The target was a Nudix-family protein from Clostridium. Its binding site combined several strands with the surrounding loops, which presented aliphatic and aromatic side chains alongside a number of lysines and arginines.

Target sequence: MVDELLDIYDKNGKKTGVIKKRGDRLQEGEFNFAIELWVINSSNEILIQKRAACRKVLPNIWGMTTGYIKSGEDTQSGCIREAKEEIDLEILKEDLNLICNLTHGNTMWDVFAVKKSYDISRAILQKEEVSEIRWVSINEFKEMINNGKAFKYSEIYDILNKIQEILMI

The starting design was a helical minibinder of 65 residues: MSKALRKILLKTKKEALKQGLNPQQAKKAIFTTAERSQGDLTDELEEDIEALVEEYKELYEKLNQ

The predicted pose of the binder on its target:
């Protein structure tokens, strides 16, 4: 099995030419890049995924599709790959709307949204990563965050507000 | 753990206390932030994070006596 290779970025989001294995220590001023994908349907619901019980970190917690950008990818191509791998969702680059860019520690994040109809009953999930997917309202997801069932980070409510704005368009 | 990671995790712990999160809620916020900040967590880093969670539990119990 070949270790996953990641391009390393500088503070300005530019590739440095350094390549490291996933899990390698990052120096100060070095960044890897990740994506987070919000899928929205015509019923104003968001797609959430449950972390598999075998996951080392936060098993059984609900959240979004996320993943590292591999060496040679841009954030759009990495987002498309992760959606297909984890939840069997097909998306095109032109479907993606960049909501924001975040920096957490040594990781830069592109947060995308896509409006997409998706029949989750036929989805083939990557079982070692995702055990279940569901459509939920934004209000239900906020409740899940508040009672500890879903992931939580500082910007989550700002992002939910942006998602709600997209739903009103 | 890196200086940047330690800084954001301590901030997360402080915010969780201000919000009155119980230790399980705080643990989820701290681990979410750590994973988002570093990516894959090494065993050493996970031990450091668990120590922060234990500190939170002690502070929470003290404040709710």
């Amino acid at each position: 099995m070949v270790d996953e290779l990641l391009d390393i970025y500088d503070k300005n989001g530019k590739k440095t030419g350094v390549i490291k294995k996933r899990g390698d220590r990052l120096q100060e001023g070095e960044f890897n890049f990740a994506i987070e994908l919000w899928v929205i349907n015509s019923s104003n619901e968001i797609l959430i995924q449950k972390r598999a019980a075998c996951r080392k970190v936060l098993p059984n917690i609900w959240g979004m599709t996320t993943g590292y950008i591999k060496s040679g990818e841009d954030t759009q191509s990495g987002c498309i790959r992760e959606a297909k791998e984890e939840i069997d969702l097909e998306i095109l680059k032109e479907d993606l709307n960049l909501i924001c860019n975040l920096t957490h520690g040594n990781t830069m994040w592109d947060v995308f949204a896509v409006k997409k109809s998706y029949d989750i009953s036929r989805a083939i999930l990557q079982k070692e990563e995702v055990s279940e997917i569901r459509w939920v309202s934004i209000n239900e997801f906020k409740e899940m965050i508040n009672n500890g069932k879903a992931f939580k980070y500082s910007e989550i409510y700002d992002i939910l507000n942006k998602i709600q704005e997209i739903l009103m368009i | 753990m890196s200086k940047a990671l330690r800084k954001i995790l301590l901030k997360t712990k402080k915010e969780a206390l201000k919000q009155g999160l119980n230790p399980q809620q705080a643990k989820k916020a701290i681990f979410t932030t750590a994973e988002r900040s570093q990516g894959d967590l090494t065993d050493e880093l996970e031990e450091d994070i668990e120590a922060l969670v234990e500190e939170y539990k002690e502070l929470y119990e003290k404040l709710n006596q």

All structures and binding changes described here were computed, and none was measured in the lab. Each step mutated the current lead, meaning the best design up to that point, and was judged against it.

## Step 1: Glu46 to Ile

Glu46, in the binder's third helix, lay against the target's Lys56 and formed a salt bridge with it. The binding outlook for Glu46 to Ile was likely positive, and this variant became the current lead. Isoleucine gave up the salt bridge but still touched Lys56, suggesting that nonpolar contact with the lysine's hydrocarbon stem was worth more here than pairing with its charge.

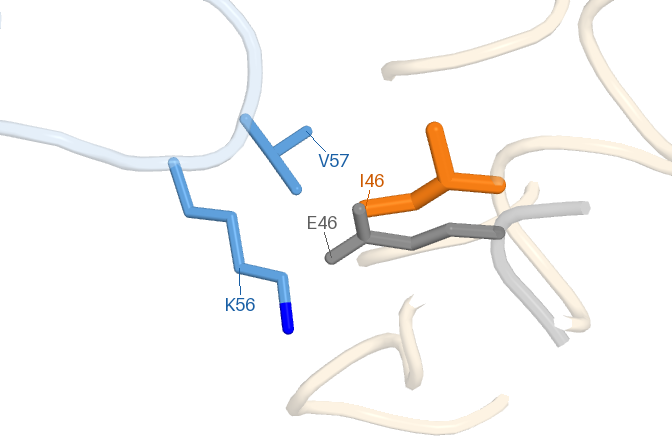
Glu46 to Ile beside target Lys56 and Val57, with the old side chain in gray, the new one in orange and target residues in blue. These views use one predicted model apiece and draw its polar contacts as dashes; the text counts only contacts that most of the models share.

## Step 2: Arg36 to Phe

The binder's Arg36, in the second helix, formed a salt bridge with the target's Glu36, hydrogen-bonded to His104 and rested against His104, Trp109 and Tyr153. Predicted binding under Arg36 to Phe was severely impaired, and the mutation was dropped. The variant could not be placed reliably on the target. Phenylalanine offers neither a charge nor a hydrogen-bond donor, which may have outweighed any fit with the aromatic surroundings.

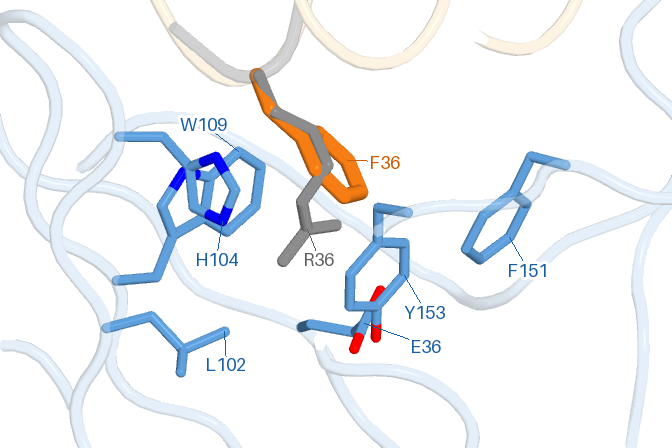
Arg36 to Phe among target Glu36, His104, Trp109 and Tyr153.

## Step 3: Ser37 to His

Ser37, near the end of the second helix, touched the target's His104 and made backbone hydrogen bonds with Asn106 and Thr107. With the current lead as the baseline, Ser37 to His sharply lowered predicted affinity, so serine stayed. No dependable bound structure emerged. The two backbones ran close together here, probably leaving too little room for a ring.

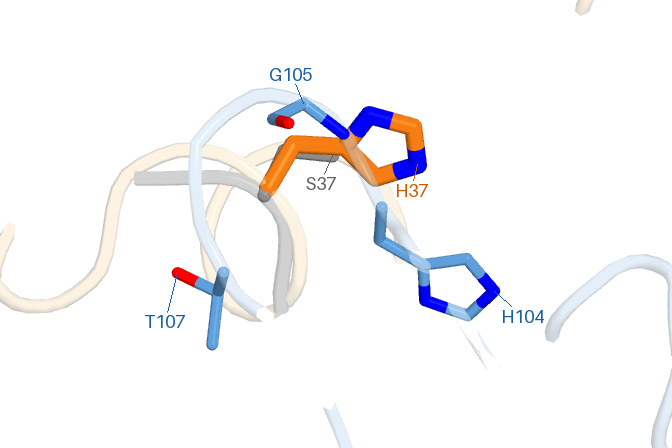
Ser37 to His near target His104, Gly105 and Thr107.

## Step 4: Arg36 to Lys

Arg36 to Lys kept a positive charge at the binder position that paired with target Glu36 and hydrogen-bonded to His104. This variant was expected to bind more weakly than the current lead and was set aside. Lysine retained the salt bridge and the aromatic contacts, but lost the hydrogen bond to His104 and a backbone hydrogen bond to Thr107. Charge alone seemed insufficient without arginine's broad, hydrogen-bonding guanidinium group.

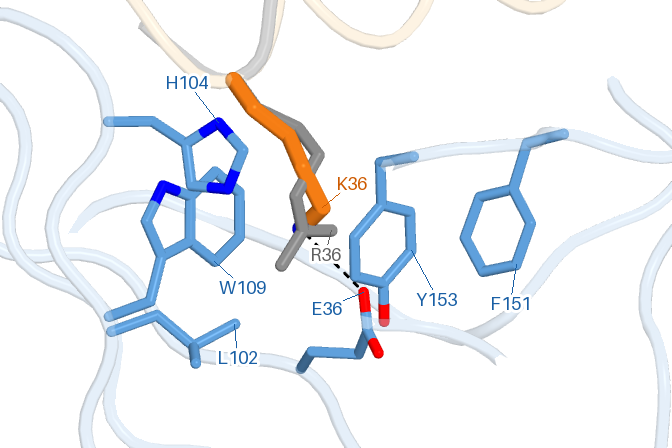
Arg36 to Lys among target Glu36, His104, Trp109 and Tyr153.

## Step 5: Thr32 to Tyr

Thr32, in the second helix, nestled against the target's Phe151, Lys152 and Tyr153 and hydrogen-bonded to the Lys152 backbone. Assessed against the target, Thr32 to Tyr showed a large loss in computed affinity and was not kept. Tyrosine reached Leu58 and Ile61 but gave up Tyr153 and the hydrogen bond. The binder's Gln25 and Lys28 also lost contacts, as though the bulky ring had displaced that stretch of helix.

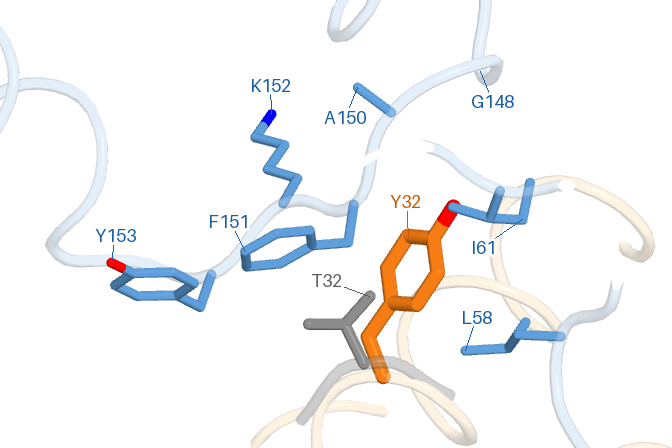
Thr32 to Tyr with target Leu58, Ile61, Phe151, Lys152 and Tyr153.

## Step 6: Thr32 to Ser and Thr42 to Ser

This step removed a methyl group from both Thr32, beside target residues Phe151 to Tyr153, and Thr42, a loop residue that only grazed target Lys56. The predicted outcome was a large loss of binding, and both threonines stayed. The modelled complex was too uncertain to interpret. Thr32's closer involvement made it the likelier cause, but neither mutation was tried alone.

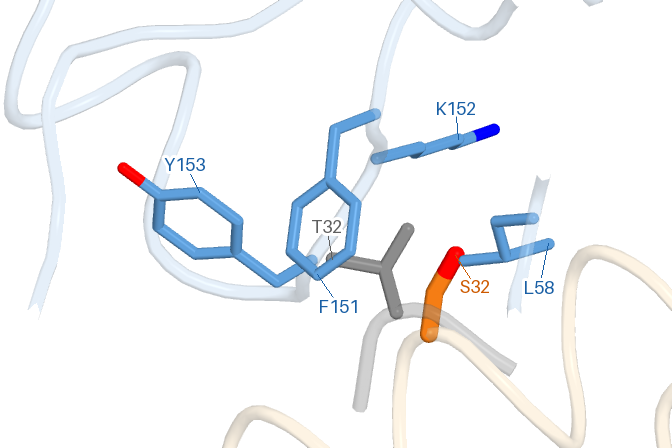
Thr32 to Ser with target Leu58, Phe151, Lys152 and Tyr153.

## Step 7: Ser37 to Met

Ser37 to Met put a long, flexible side chain where serine had met the target's His104, Asn106 and Thr107. The predicted binding outlook was strongly negative, leaving the current lead unchanged. As with histidine, no convincing binding arrangement was found. That two chemically different residues fared alike pointed to size as the problem.

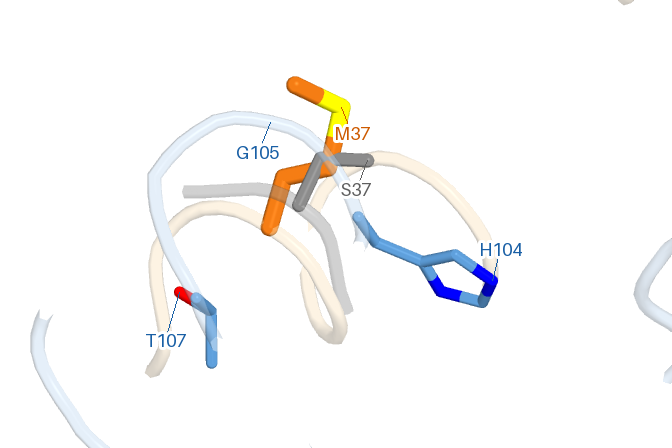
Ser37 to Met near target His104, Gly105 and Thr107.

## Step 8: Lys28 to Val

In the current lead, Lys28 of the second helix leaned on the target's Ile61 and Gly148. Modelled binding under Lys28 to Val was greatly improved, and the mutation was carried forward. Valine kept both contacts and added Leu58 and Phe151. Elsewhere, binder Ile46 reached Val57, while binder Leu41 lost a backbone hydrogen bond to Lys56. A compact nonpolar side chain probably filled this hydrophobic patch without the cost of partly burying a charge.

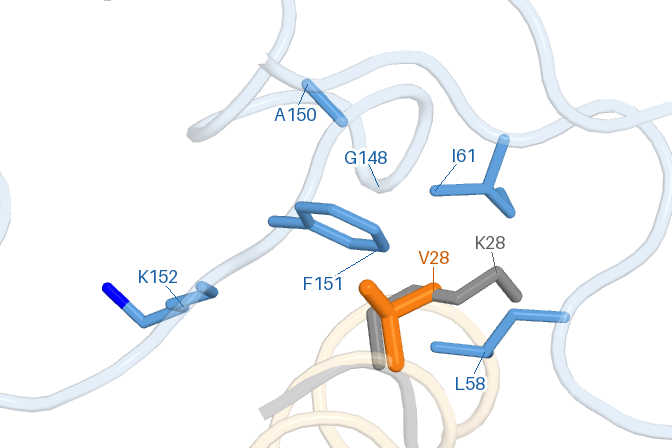
Lys28 to Val among target Leu58, Ile61, Gly148 and Phe151.

## Step 9: Ile46 to Asp

The binder's Ile46 now touched both Lys56 and Val57 of the target. Relative to the current lead, Ile46 to Asp lowered predicted affinity, so isoleucine remained. Aspartate formed a salt bridge with Lys56 but lost Val57. Both acidic residues had thus ranked below isoleucine despite their salt bridges, supporting a preference for nonpolar packing here.

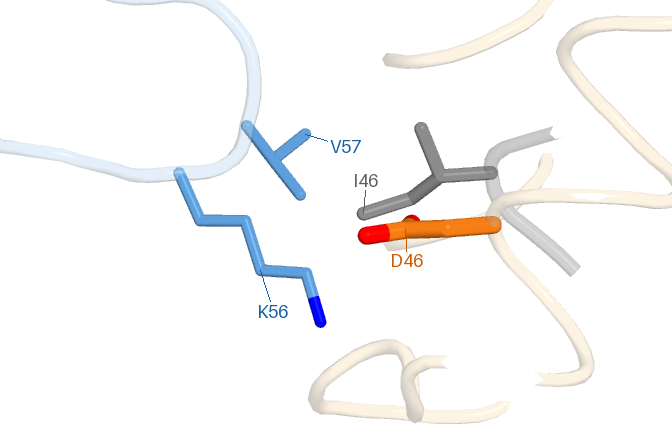
Ile46 to Asp beside target Lys56 and Val57.

## Step 10: Gln25 to Val and Leu45 to Glu

Gln25, in the second helix, hydrogen-bonded to the backbone of target Asn146, whereas Leu45, in the third, had no consistent target contact. With Gln25 to Val and Leu45 to Glu, the variant was expected to bind more tightly, and it became the current lead.

Val25 settled against the target's Asn147 and Lys152, and Glu45 formed a salt bridge with the target's Arg25. That arginine also gained contacts with binder Gln38 and Asp40. The new packing, the new charge pair or both could have helped, since the mutations were not separated.

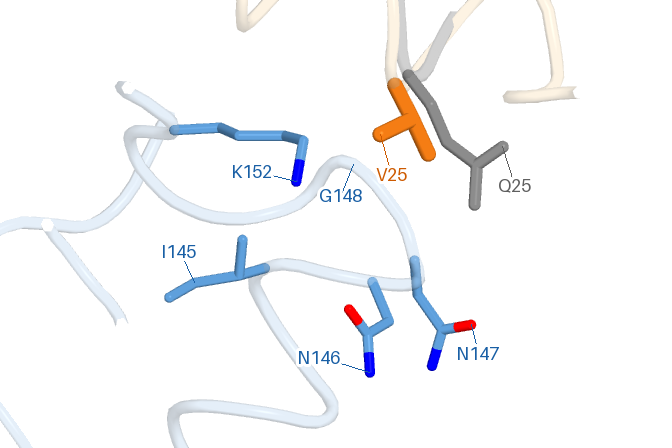
Gln25 to Val near target Asn146, Asn147, Gly148 and Lys152.

## Step 11: Glu35 to His and Gln38 to Met

In the second helix, Glu35 formed a salt bridge with target Arg51 and touched Val57, while Gln38 rested on target Arg25. The variant combining Glu35 to His and Gln38 to Met showed essentially no change in computed affinity and was not adopted. Histidine only brushed Arg51 and Val57, and methionine kept the Arg25 contact. The salt bridge appeared dispensable, although the two mutations might have offset each other.

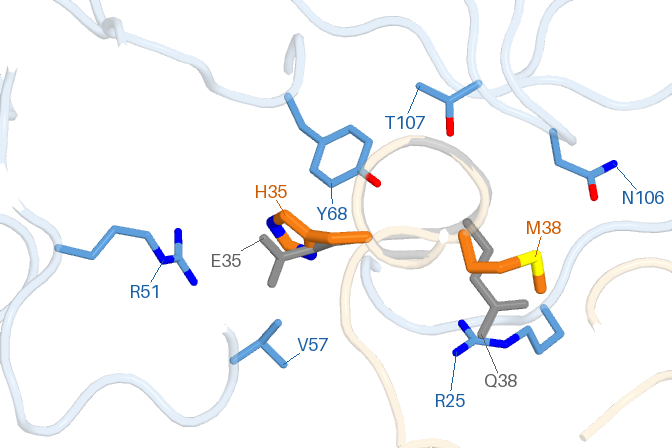
Glu35 to His and Gln38 to Met with target Arg25, Arg51, Val57 and Tyr68.

## Step 12: Glu35 to Tyr

Glu35 to Tyr replaced only the binder residue that lay between target Arg51 and Val57. The predicted outcome was no real change in binding, and glutamate stayed. Tyrosine exchanged both contacts for a hydrogen bond to target Thr66. Either the trade was even or these contacts all contributed little.

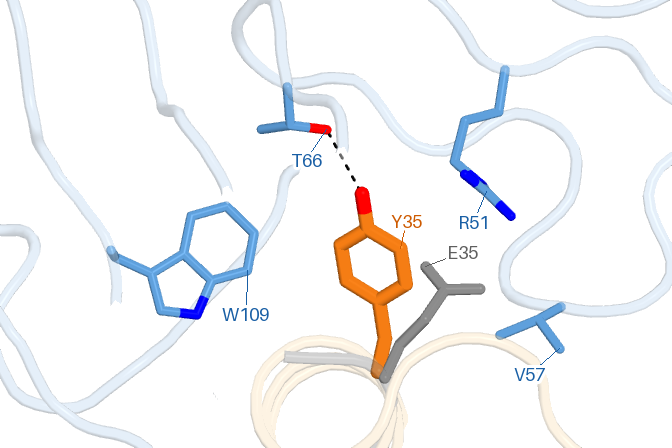
Glu35 to Tyr among target Arg51, Val57, Thr66 and Trp109.

## Step 13: Val28 to Leu and Thr32 to Arg

The binder's Val28 sat among target Leu58, Ile61, Gly148 and Phe151, while Thr32, a helical turn away, held its hydrogen bond to the Lys152 backbone. For Val28 to Leu with Thr32 to Arg, the binding outlook was likely negative, and neither was kept.

Leucine lost the Phe151 contact. Arginine lost its hold on Lys152 and brought a positive charge close to target Arg51, while binder Val25 and Arg36 also shed contacts. Crowding and charge repulsion were both plausible, but the loss could not be assigned to one mutation.

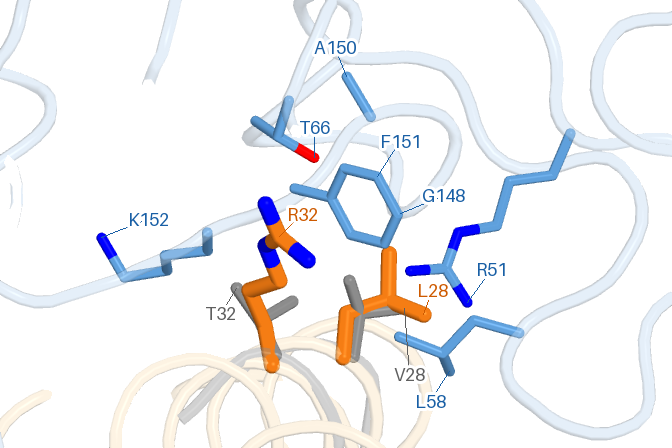
Val28 to Leu and Thr32 to Arg with target Arg51, Leu58, Phe151 and Lys152.

## Step 14: Glu35 to Lys

Glu35 to Lys reversed the charge of the binder residue paired with target Arg51. Predicted binding was preserved, and the current lead stood. Lysine lay against Arg51 and Val57, bringing like charges together. The contacts did not explain why this carried no evident penalty.

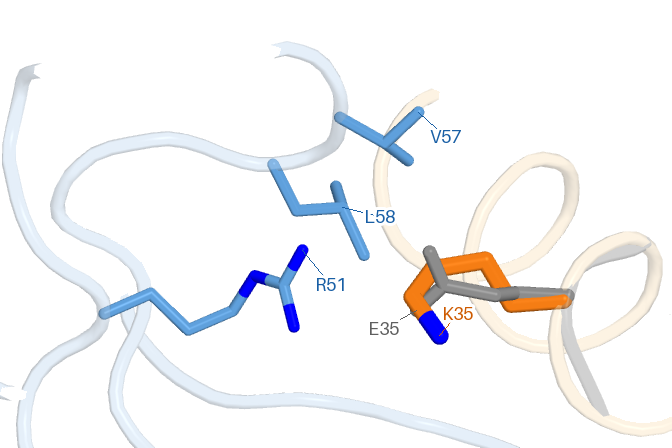
Glu35 to Lys beside target Arg51, Val57 and Leu58.

## Step 15: Glu35 to Trp

Glu35 to Trp placed a large aromatic group where glutamate had met target Arg51 and Val57. Against the current lead, it kept predicted affinity at about baseline and was not taken forward. Tryptophan contacted the target's Thr66, Trp109 and Phe151 instead, while binder Phe31 lost touch with Val57. Position 35 seemed to have room for very different side chains without rewarding any of them.

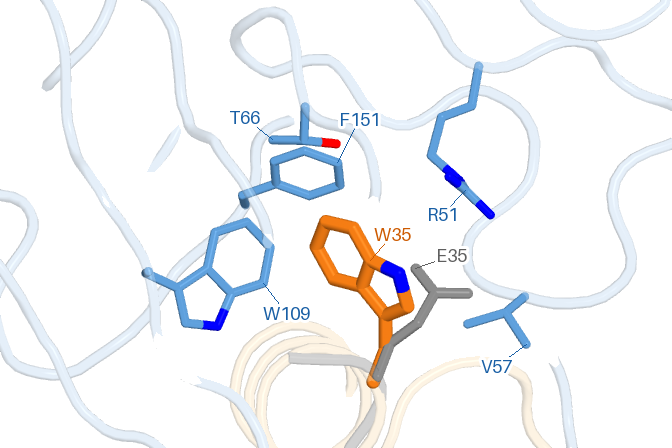
Glu35 to Trp among target Arg51, Val57, Thr66, Trp109 and Phe151.

## Step 16: Ser37 to Thr

Ser37 to Thr added a methyl group to the binder residue whose backbone hydrogen-bonded with target Asn106 and Thr107. The variant was expected to bind about as tightly as the current lead, which was retained. Threonine kept backbone hydrogen bonds to both residues and touched His104. A small side chain apparently fitted where histidine and methionine had not.

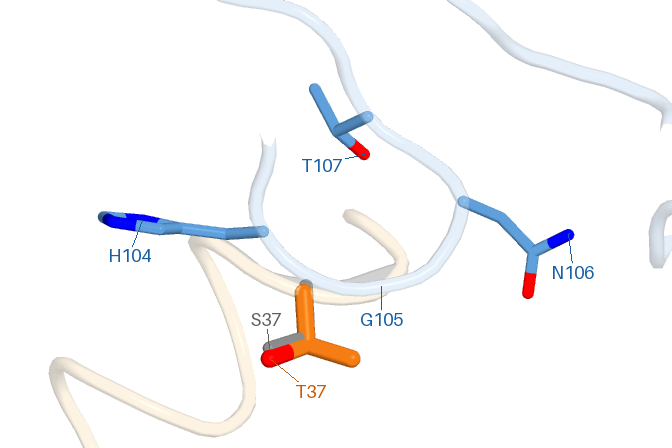
Ser37 to Thr near target His104, Gly105, Asn106 and Thr107.

## Step 17: Gln38 to Lys

Gln38, at the end of the second helix, lay against the target's Arg25. The computed outcome of Gln38 to Lys was no real change in binding, so glutamine stayed. Lysine made only glancing contact with target Tyr68 and Thr107, and Arg25 lost its bonds to binder Asp40 and Glu45. This suggested that the network around Arg25 was not essential, though a new contact between binder Ser37 and His104 may have compensated.

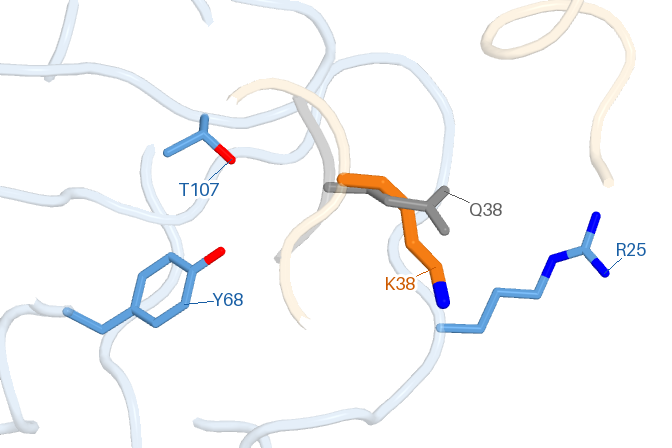
Gln38 to Lys with target Arg25, Tyr68 and Thr107.

## The best design and what the target favored

The best design overall was the lead from step 10, which carried Gln25 to Val, Lys28 to Val, Leu45 to Glu and Glu46 to Ile. It was predicted to bind far better than the starting design, and its interface was modelled with confidence.

Final sequence: MSKALRKILLKTKKEALKQGLNPQVAKVAIFTTAERSQGDLTDEEIEDIEALVEEYKELYEKLNQ

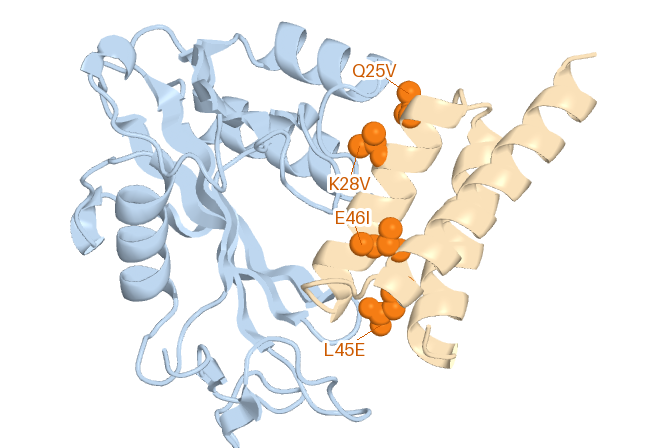
The whole final complex, with the target in pale blue, the binder in pale orange and the side chains that differ from the start as orange spheres.

The predictions favored an interface carried by binder positions 28, 32, 36 and 37 of the second helix. Position 28 was best served by a compact hydrophobic valine against target Leu58, Ile61 and Phe151, and position 32 by threonine bonded to the Lys152 backbone. Position 36 called for arginine, which combined a salt bridge, hydrogen bonding and aromatic packing, and position 37 for a small serine or threonine. In the third helix, position 46 favored nonpolar isoleucine near target Lys56 and Val57. Binder Val25 and Glu45 were favored as a pair, while positions 35 and 38 tolerated every replacement tried.

The predictions argued against bulky residues at 32 and 37, replacing Arg36, lysine at 28 and acidic residues at 46. Although the site held many positive charges, they did not consistently reward pairing those charges with acids, and they favored side chains sized to fit the target's nonpolar surfaces and leave its backbone hydrogen bonds with the binder intact.